# Editing a minibinder against ClpS

The target is the ATP-dependent Clp protease adapter protein ClpS from a Deltaproteobacteria bacterium.

Target sequence: MQMASGGKKDNNRRDGERKEGIGVLEREKVNTKRPKLYRVILHNDDYTTQEFVTHVLVLFFHKSPTEAAHLMLQAHMTGIATIGVYTKDIAESKVNKVMDYARENEHPLLLSMEPDE

Starting binder: SEVIKRLDHGDYSLTVDEDGTLRFYRKGDPDDPLYSHTFDTLEEAEYMFEGFRKNPAILFKLLLKIVALIEAQ

In silico complex, binder last:
């Protein structure tokens, strides 16, 4: 079993060792990986008030009043609007915080996130 | 930039111009829009405009409500 480290450290390096698998994956990710981005999506609904949606877009997503108006209009007209694009962890955090806030204020507001491809 | 589409309803107008800008304004005051947005493409602006054209009474009222909420901030 083994791993060489001289030329082999590859892996080891571990594991490169490890063989191969781990070392190669890390190198490929470093050489070709781009941060995966996610878009956060506002969904239209008939029950969340426009006042609350505006408040959320300004407070949590730092939208100007004009941008918030556009997003709400777009969601109304097409069913959804993209609020912004973030890394996965940031998108998850914003979606969770906002939906928790909406439930605390008795609004059924729905946000979702999906890969921005 | 030239206006290529216009919709009038009540005291208000909605326009699209050649650069893909959608403007909503009170008649008589086209240079002071209550809402303005420039889309990445003209086709997007025209799609939104056509939505208003189908239901101008409802959607002008909605947009006025949104504008009023923003001004109250």
């Amino acid at each position: 079993m083994q791993m060489a480290s001289g030329g082999k450290k590859d892996n080891n390096r571990r594991d490169g060792e490890r063989k191969e698998g781990i070392g190669v994956l890390e190198r490929e990710k470093v050489n070709t990986k781009r941060p995966k981005l996610y878009r956060v999506i506002l969904h239209n609904d008939d029950y969340t008030t426009q006042e609350f949606v505006t408040h959320v877009l300004v407070l949590f997503f730092h939208k100007s009043p004009t941008e918030a108006a556009h997003l709400m209009l777009q969601a109304h007209m097409t069913g959804i609007a993209t609020i912004g694009v973030y890394t996965k962890d940031i998108a998850e955090s914003k979606v969770n915080k906002v939906m928790d806030y909406a439930r605390e204020n008795e609004h059924p507001l729905l946000l979702s996130m999906e890969p921005d491809e | 930039s030239e206006v290529i589409k216009r919709l009038d309803h009540g005291d208000y107008s909605l326009t699209v111009d050649e650069d893909g800008t959608l403007r909503f304004y009170r008649k008589g005051d086209p240079d002071d829009p209550l809402y303005s947005h420039t889309f990445d493409t003209l086709e997007e602006a025209e799609y939104m405009f056509e939505g208003f054209r189908k239901n101008p009474a409802i959607l002008f009222k909605l947009l006025l409500k949104i504008v009023a909420l923003i001004e109250a901030q």

Every structure and outcome here comes from computation, and none from experiment.

## 1. L69I

We begin in the binder's second helix, where L69 rests against the target's Q50 and E51. With isoleucine, the modelled interaction gets stronger, and this mutant becomes the template, our best design so far. The partners stay the same, so the gain may lie in how the branched shape fits them.

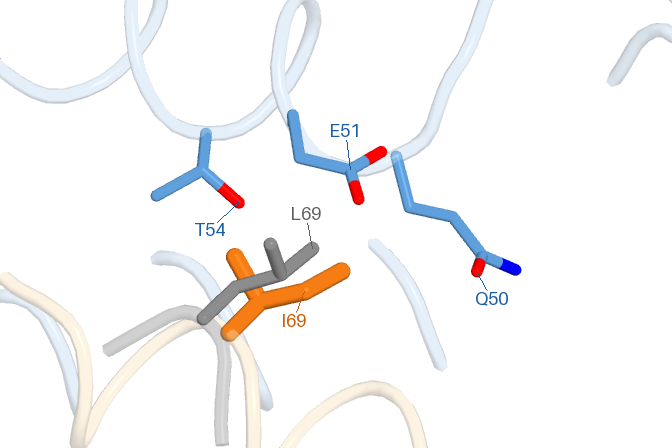
L69I beside the target's Q50, E51 and T54, with the old side chain gray, the new one orange and target residues blue. In every panel, a dashed line is a polar contact in that particular model; some don't hold up in repeat predictions, and the text doesn't count them.

## 2. Q73N

The binder's last residue, Q73, just grazes the target's T54. Shorten it to asparagine and the modelled interface deteriorates. N73 holds no lasting contact, which suggests that reach matters even at this edge.

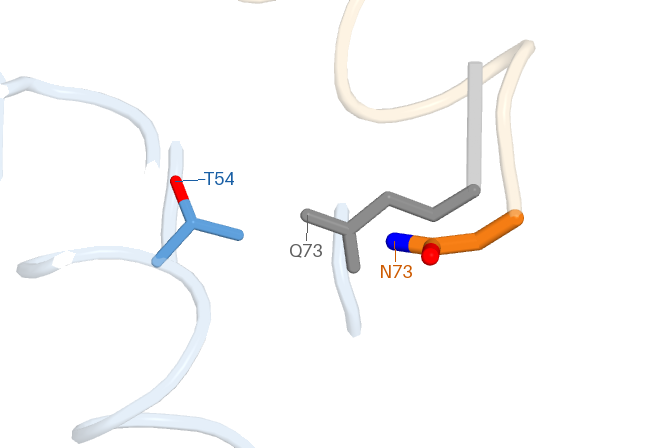
Q73N near the target's T54.

## 3. F52M

In the binder's first helix, F52 lies against the target's L73 and M77. The methionine mutant is far less likely to bind, by the model, and cannot be placed reliably. A flexible chain is probably a poor substitute for the ring's flat surface.

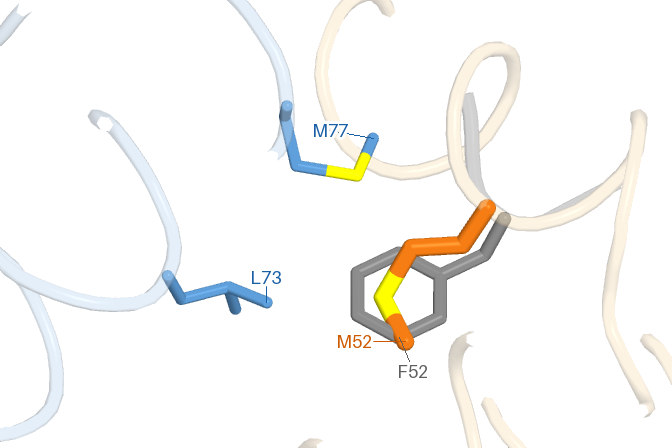
F52M with the target's L73 and M77.

## 4. I66A

Back in the second helix, I66 contacts the target's A69 and M72. Alanine makes the modelled interaction much weaker, with no dependable pose. A lone methyl group presumably leaves this hydrophobic spot unfilled.

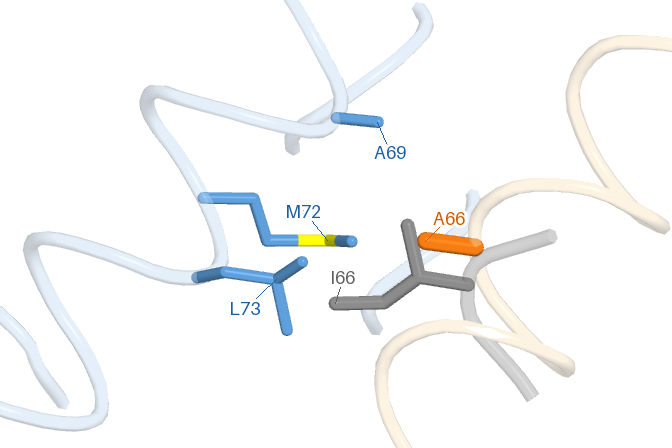
I66A facing the target's A69, M72 and L73.

## 5. K65R

K65, next along that helix, touches the target's Q50 and hydrogen-bonds to it. With arginine, the modelled interface is essentially unchanged, and we keep lysine. R65 only brushes Q50, so that hydrogen bond seems to count for little.

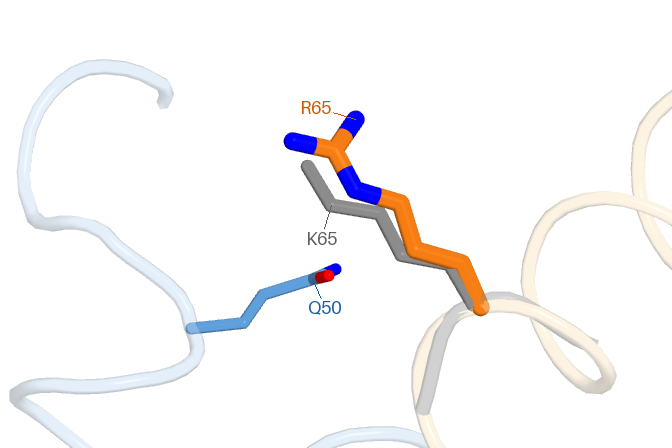
K65R beside the target's Q50.

## 6. I70D

The second helix also sets I70 against the target's P65 and A69. Aspartate here sharply deteriorates the modelled interface, leaving the binder's position uncertain. These nonpolar partners likely offer nothing to repay the cost of stripping water from a charge.

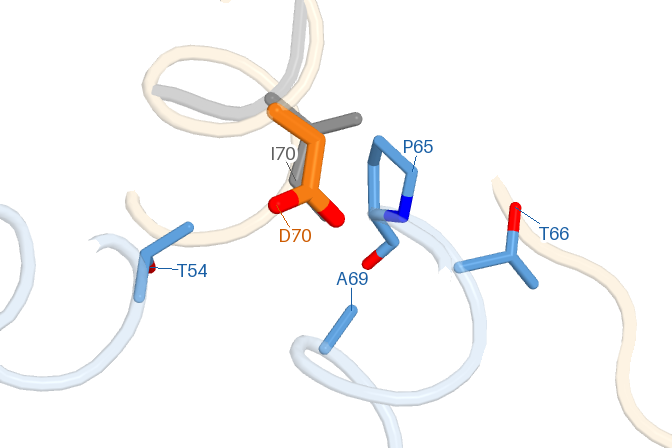
I70D, overlaid on the template's pose, with the target's T54, P65, T66 and A69.

## 7. Q73K

What about lysine at the binder's tip, where Q73 skims the target's T54? This mutant is less likely to bind, by the model. K73 lightly touches the target's T54 and H55. The binder's L63 and I66 gain contact with target L73, but its Y35 loses a hydrogen bond to target H70, which may explain the setback.

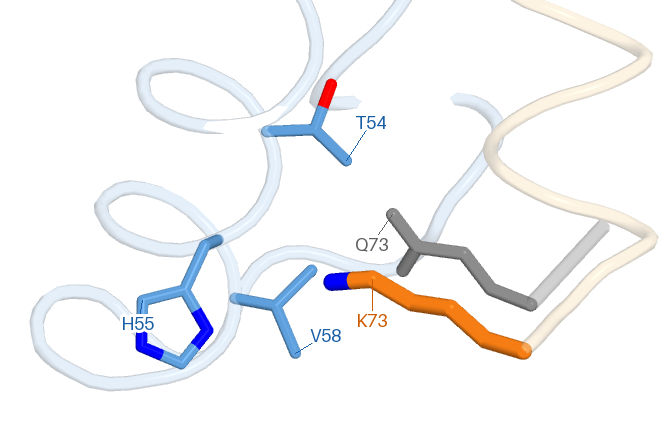
Q73K near the target's T54, H55 and V58.

## 8. Y35M

Y35, on the binder's fourth strand, covers the target's A69, H70 and L73 and hydrogen-bonds to H70. The modelled interaction becomes far weaker with methionine, and no trustworthy pose emerges. Both ring and hydroxyl are gone, so we cannot say which matters more.

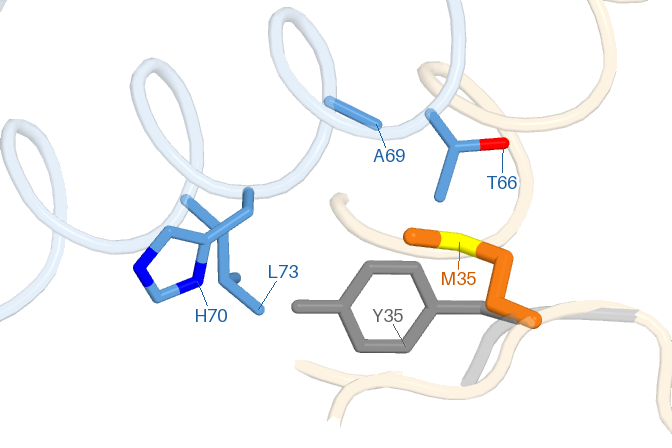
Y35M, superimposed on the template's pose, with the target's T66, A69, H70 and L73.

## 9. I66L

Now I66, which meets the target's A69 and M72, becomes its isomer leucine. The modelled interface improves greatly, and we have a new template. L66 keeps those partners and also reaches the target's Q50. The binder's I70 picks up target T66 and its Q73 picks up target P65, while its Y35 leaves target A69. Branching farther from the backbone apparently lets the helix seat better.

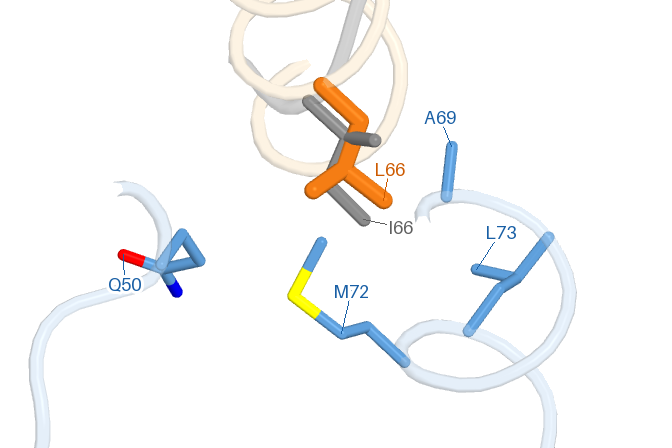
I66L among the target's Q50, A69, M72 and L73.

## 10. L66M

Next, methionine replaces that leucine against the target's Q50, A69 and M72. By the model, this mutant is much less likely to bind, and its placement is unreliable. The two residues are hydrophobic and similar in size, so the site seems to select for shape.

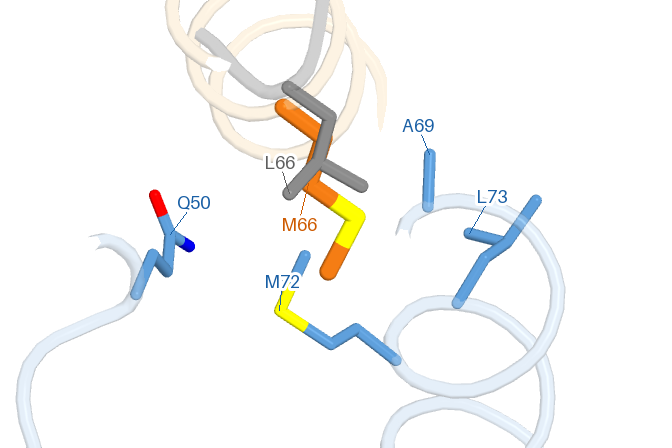
L66M with the target's Q50, A69, M72 and L73.

## 11. H37S

On the fourth strand, H37 leans on the target's H70 and hydrogen-bonds to it. Serine leaves the modelled interaction much weaker. Notice that S37 still makes the hydrogen bond, but without the packing. The binder's Y35 also loses its hold on target H70, and its M48 parts from target Q74. The ring was probably the valuable part.

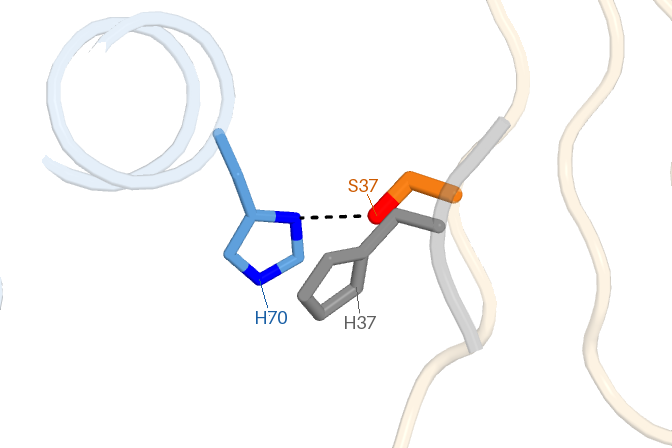
H37S opposite the target's H70.

## 12. L62N

L62, in the second helix, sits against the target's H76. When it becomes asparagine, the modelled interface deteriorates badly, and no clear pose is found. A short polar amide likely cannot replace leucine's hydrophobic cover for that ring.

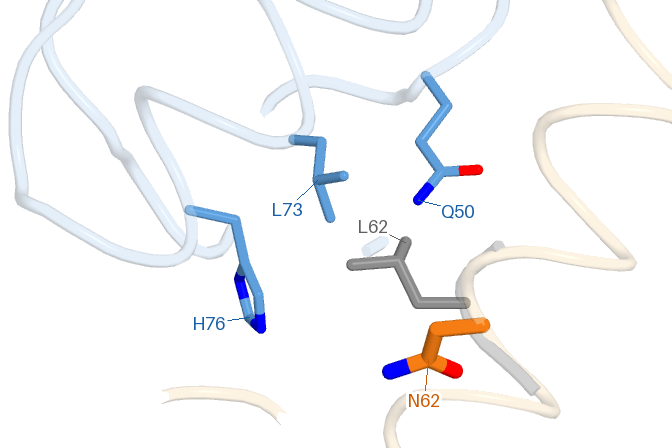
L62N with the target's Q50, L73 and H76.

## 13. H37F

We return to H37, with its packing and hydrogen bond to the target's H70, and try phenylalanine. The modelled interaction gets stronger, so the edit joins the template. F37 lies against H70 with no hydrogen bond, supporting the idea that ring contact is what counts.

The neighbours adjust too. The binder's Y35 gives up its earlier contacts with target H70 and bonds to that residue's backbone. Binder L59 gains target H76 and binder L62 gains target Q50, while binder I70 loses target A69.

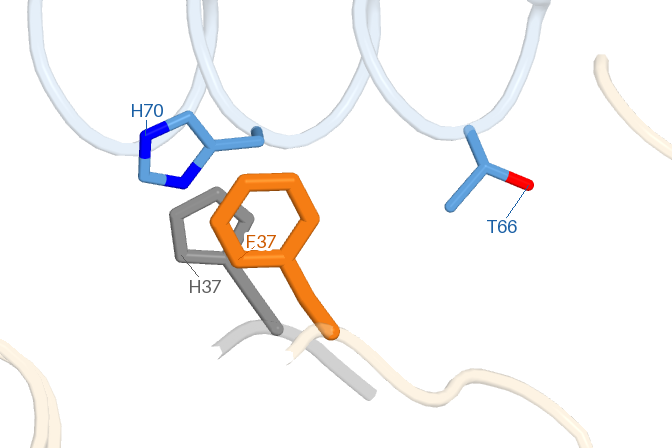
H37F beside the target's T66 and H70.

## 14. F37E

Glutamate now takes the place of F37 against the target's H70. The result is far less likely to bind, by the model. The binder adopts a different pose, in which E37 hydrogen-bonds to the target's S64 and T66 but sits near its negatively charged E67. Lost ring contact and charge repulsion may both contribute.

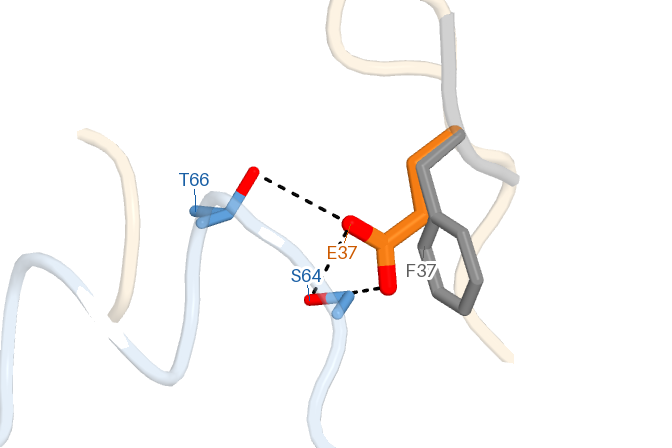
F37E, with the template laid onto the new pose, near the target's S64 and T66.

## 15. G51W

G51, in the first helix, makes only faint contact with the target's M77. With tryptophan, the modelled interface deteriorates severely, and the binder has no reliable placement. There is probably too little room for so large a side chain.

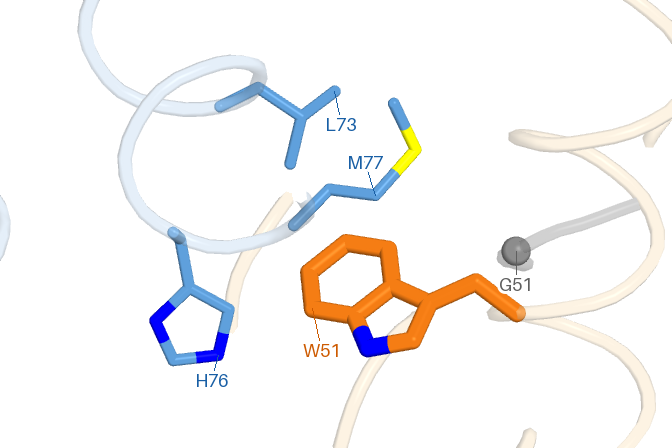
G51W with the target's L73, H76 and M77.

## 16. I69Y

In the current template, the second helix's I69 contacts the target's Q50, E51 and T54. Tyrosine weakens the modelled interaction greatly. Y69 keeps T54 but trades Q50 and E51 for the target's P65. Although binder I70 regains target A69, the binder loses Y35's backbone hydrogen bond, L59's contact with target H76 and L66's with target Q50. The ring seems too bulky, nudging the binder out of place.

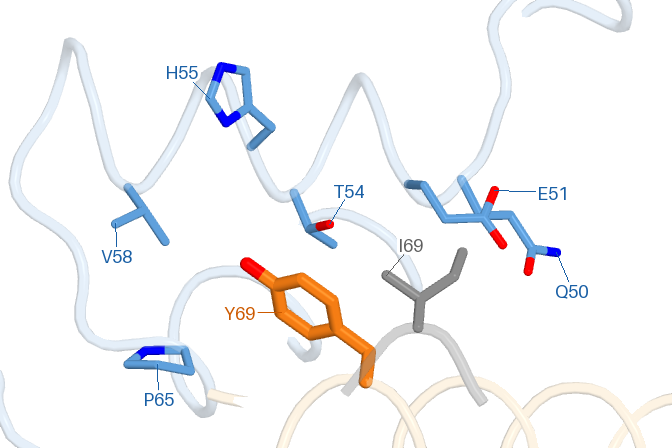
I69Y amid the target's Q50, E51, T54, H55, V58 and P65.

## 17. I69L

This edit restores the starting leucine where I69 meets the target's Q50, E51 and T54. The modelled interaction gets weaker, in agreement with our first mutant. L69 misses T54, and the binder's K65 loses a salt bridge to target E51. Binder L59 and L62 slip off target H76 and Q50 respectively, though binder I70 recovers target A69. Isoleucine's shape appears to help its neighbours settle as well.

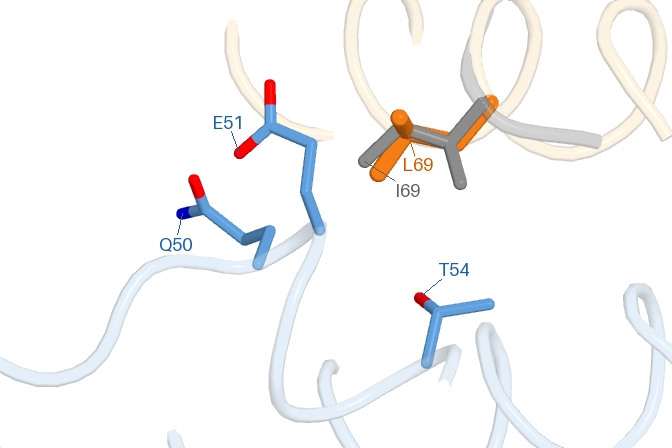
I69L beside the target's Q50, E51 and T54.

## 18. L66R

The binder's L66 is surrounded by the target's Q50, A69, M72 and L73. Put arginine there and the mutant is, by the model, far less likely to bind, with no convincing pose. A long, charged side chain presumably suits neither the shape nor the chemistry of this mostly nonpolar site.

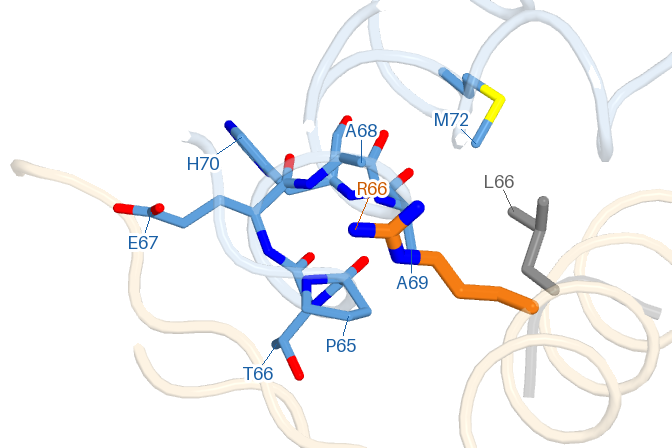
L66R, overlaid on the template's pose, with the target's P65, T66, E67, A68, A69, H70 and M72.

## 19. F52W

F52, in the first helix, contacts the target's L73 in this template. Enlarging it to tryptophan makes the modelled interaction much weaker, and the pose becomes uncertain. Taken with methionine, this suggests a need for phenylalanine's particular size and shape, either against the target or within the binder's own fold.

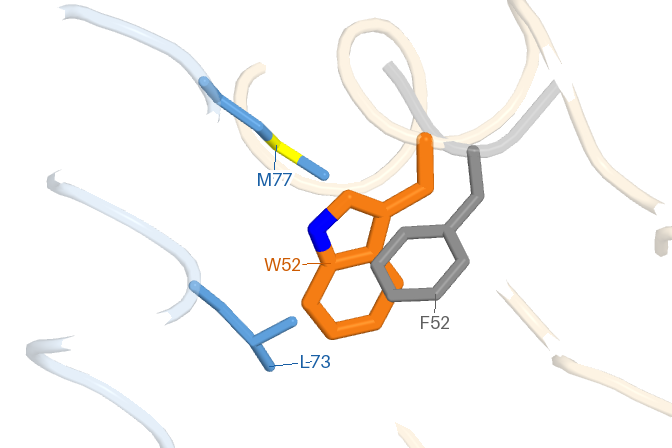
F52W, superimposed on the template's pose, with the target's L73 and M77.

## What ClpS wants from a binder

The best design carries H37F+I66L+L69I. It is far more likely to bind than the starting design, by the model, and its interface is predicted with confidence.

Final binder: SEVIKRLDHGDYSLTVDEDGTLRFYRKGDPDDPLYSFTFDTLEEAEYMFEGFRKNPAILFKLLLKLVAIIEAQ

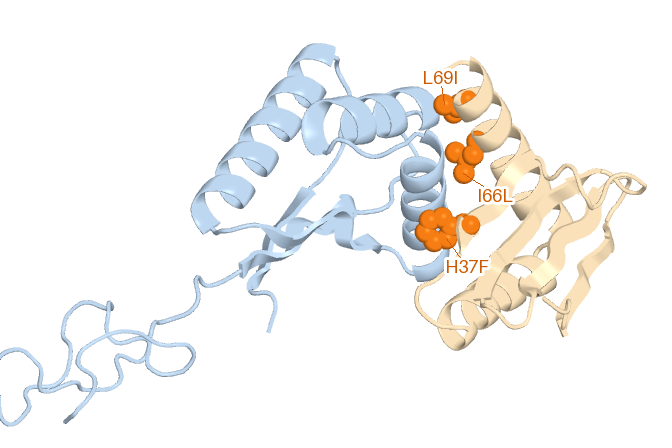
The final complex, with the target pale blue, the binder pale orange and the side chains that differ from the start as orange spheres.

The predictions favor closely fitted hydrophobic side chains against the target's helices. On the binder's second helix, that means leucine at 66 for the target's Q50, A69, M72 and L73, and isoleucine at 69 for its Q50, E51 and T54. Binder L62 and I70 are best left nonpolar, covering target H76 and P65 respectively.

Around the target's H70 and L73, the model prefers aromatic rings from the binder: tyrosine at 35, which also hydrogen-bonds to the H70 backbone, and phenylalanine at 37 and 52. The binder's F39, M48 and L59 add contacts, though no edit tests them. At the rim, binder position 65 accepts lysine or arginine, while 73 does better with glutamine than with asparagine or lysine.

The predictions argue against charges at binder positions 37, 66 and 70, small or polar replacements at 37, 62 and 66, and oversized rings at 51, 52 and 69. Even methionine fares poorly at 35, 52 and 66, so being hydrophobic appears to be insufficient unless the shape also fits.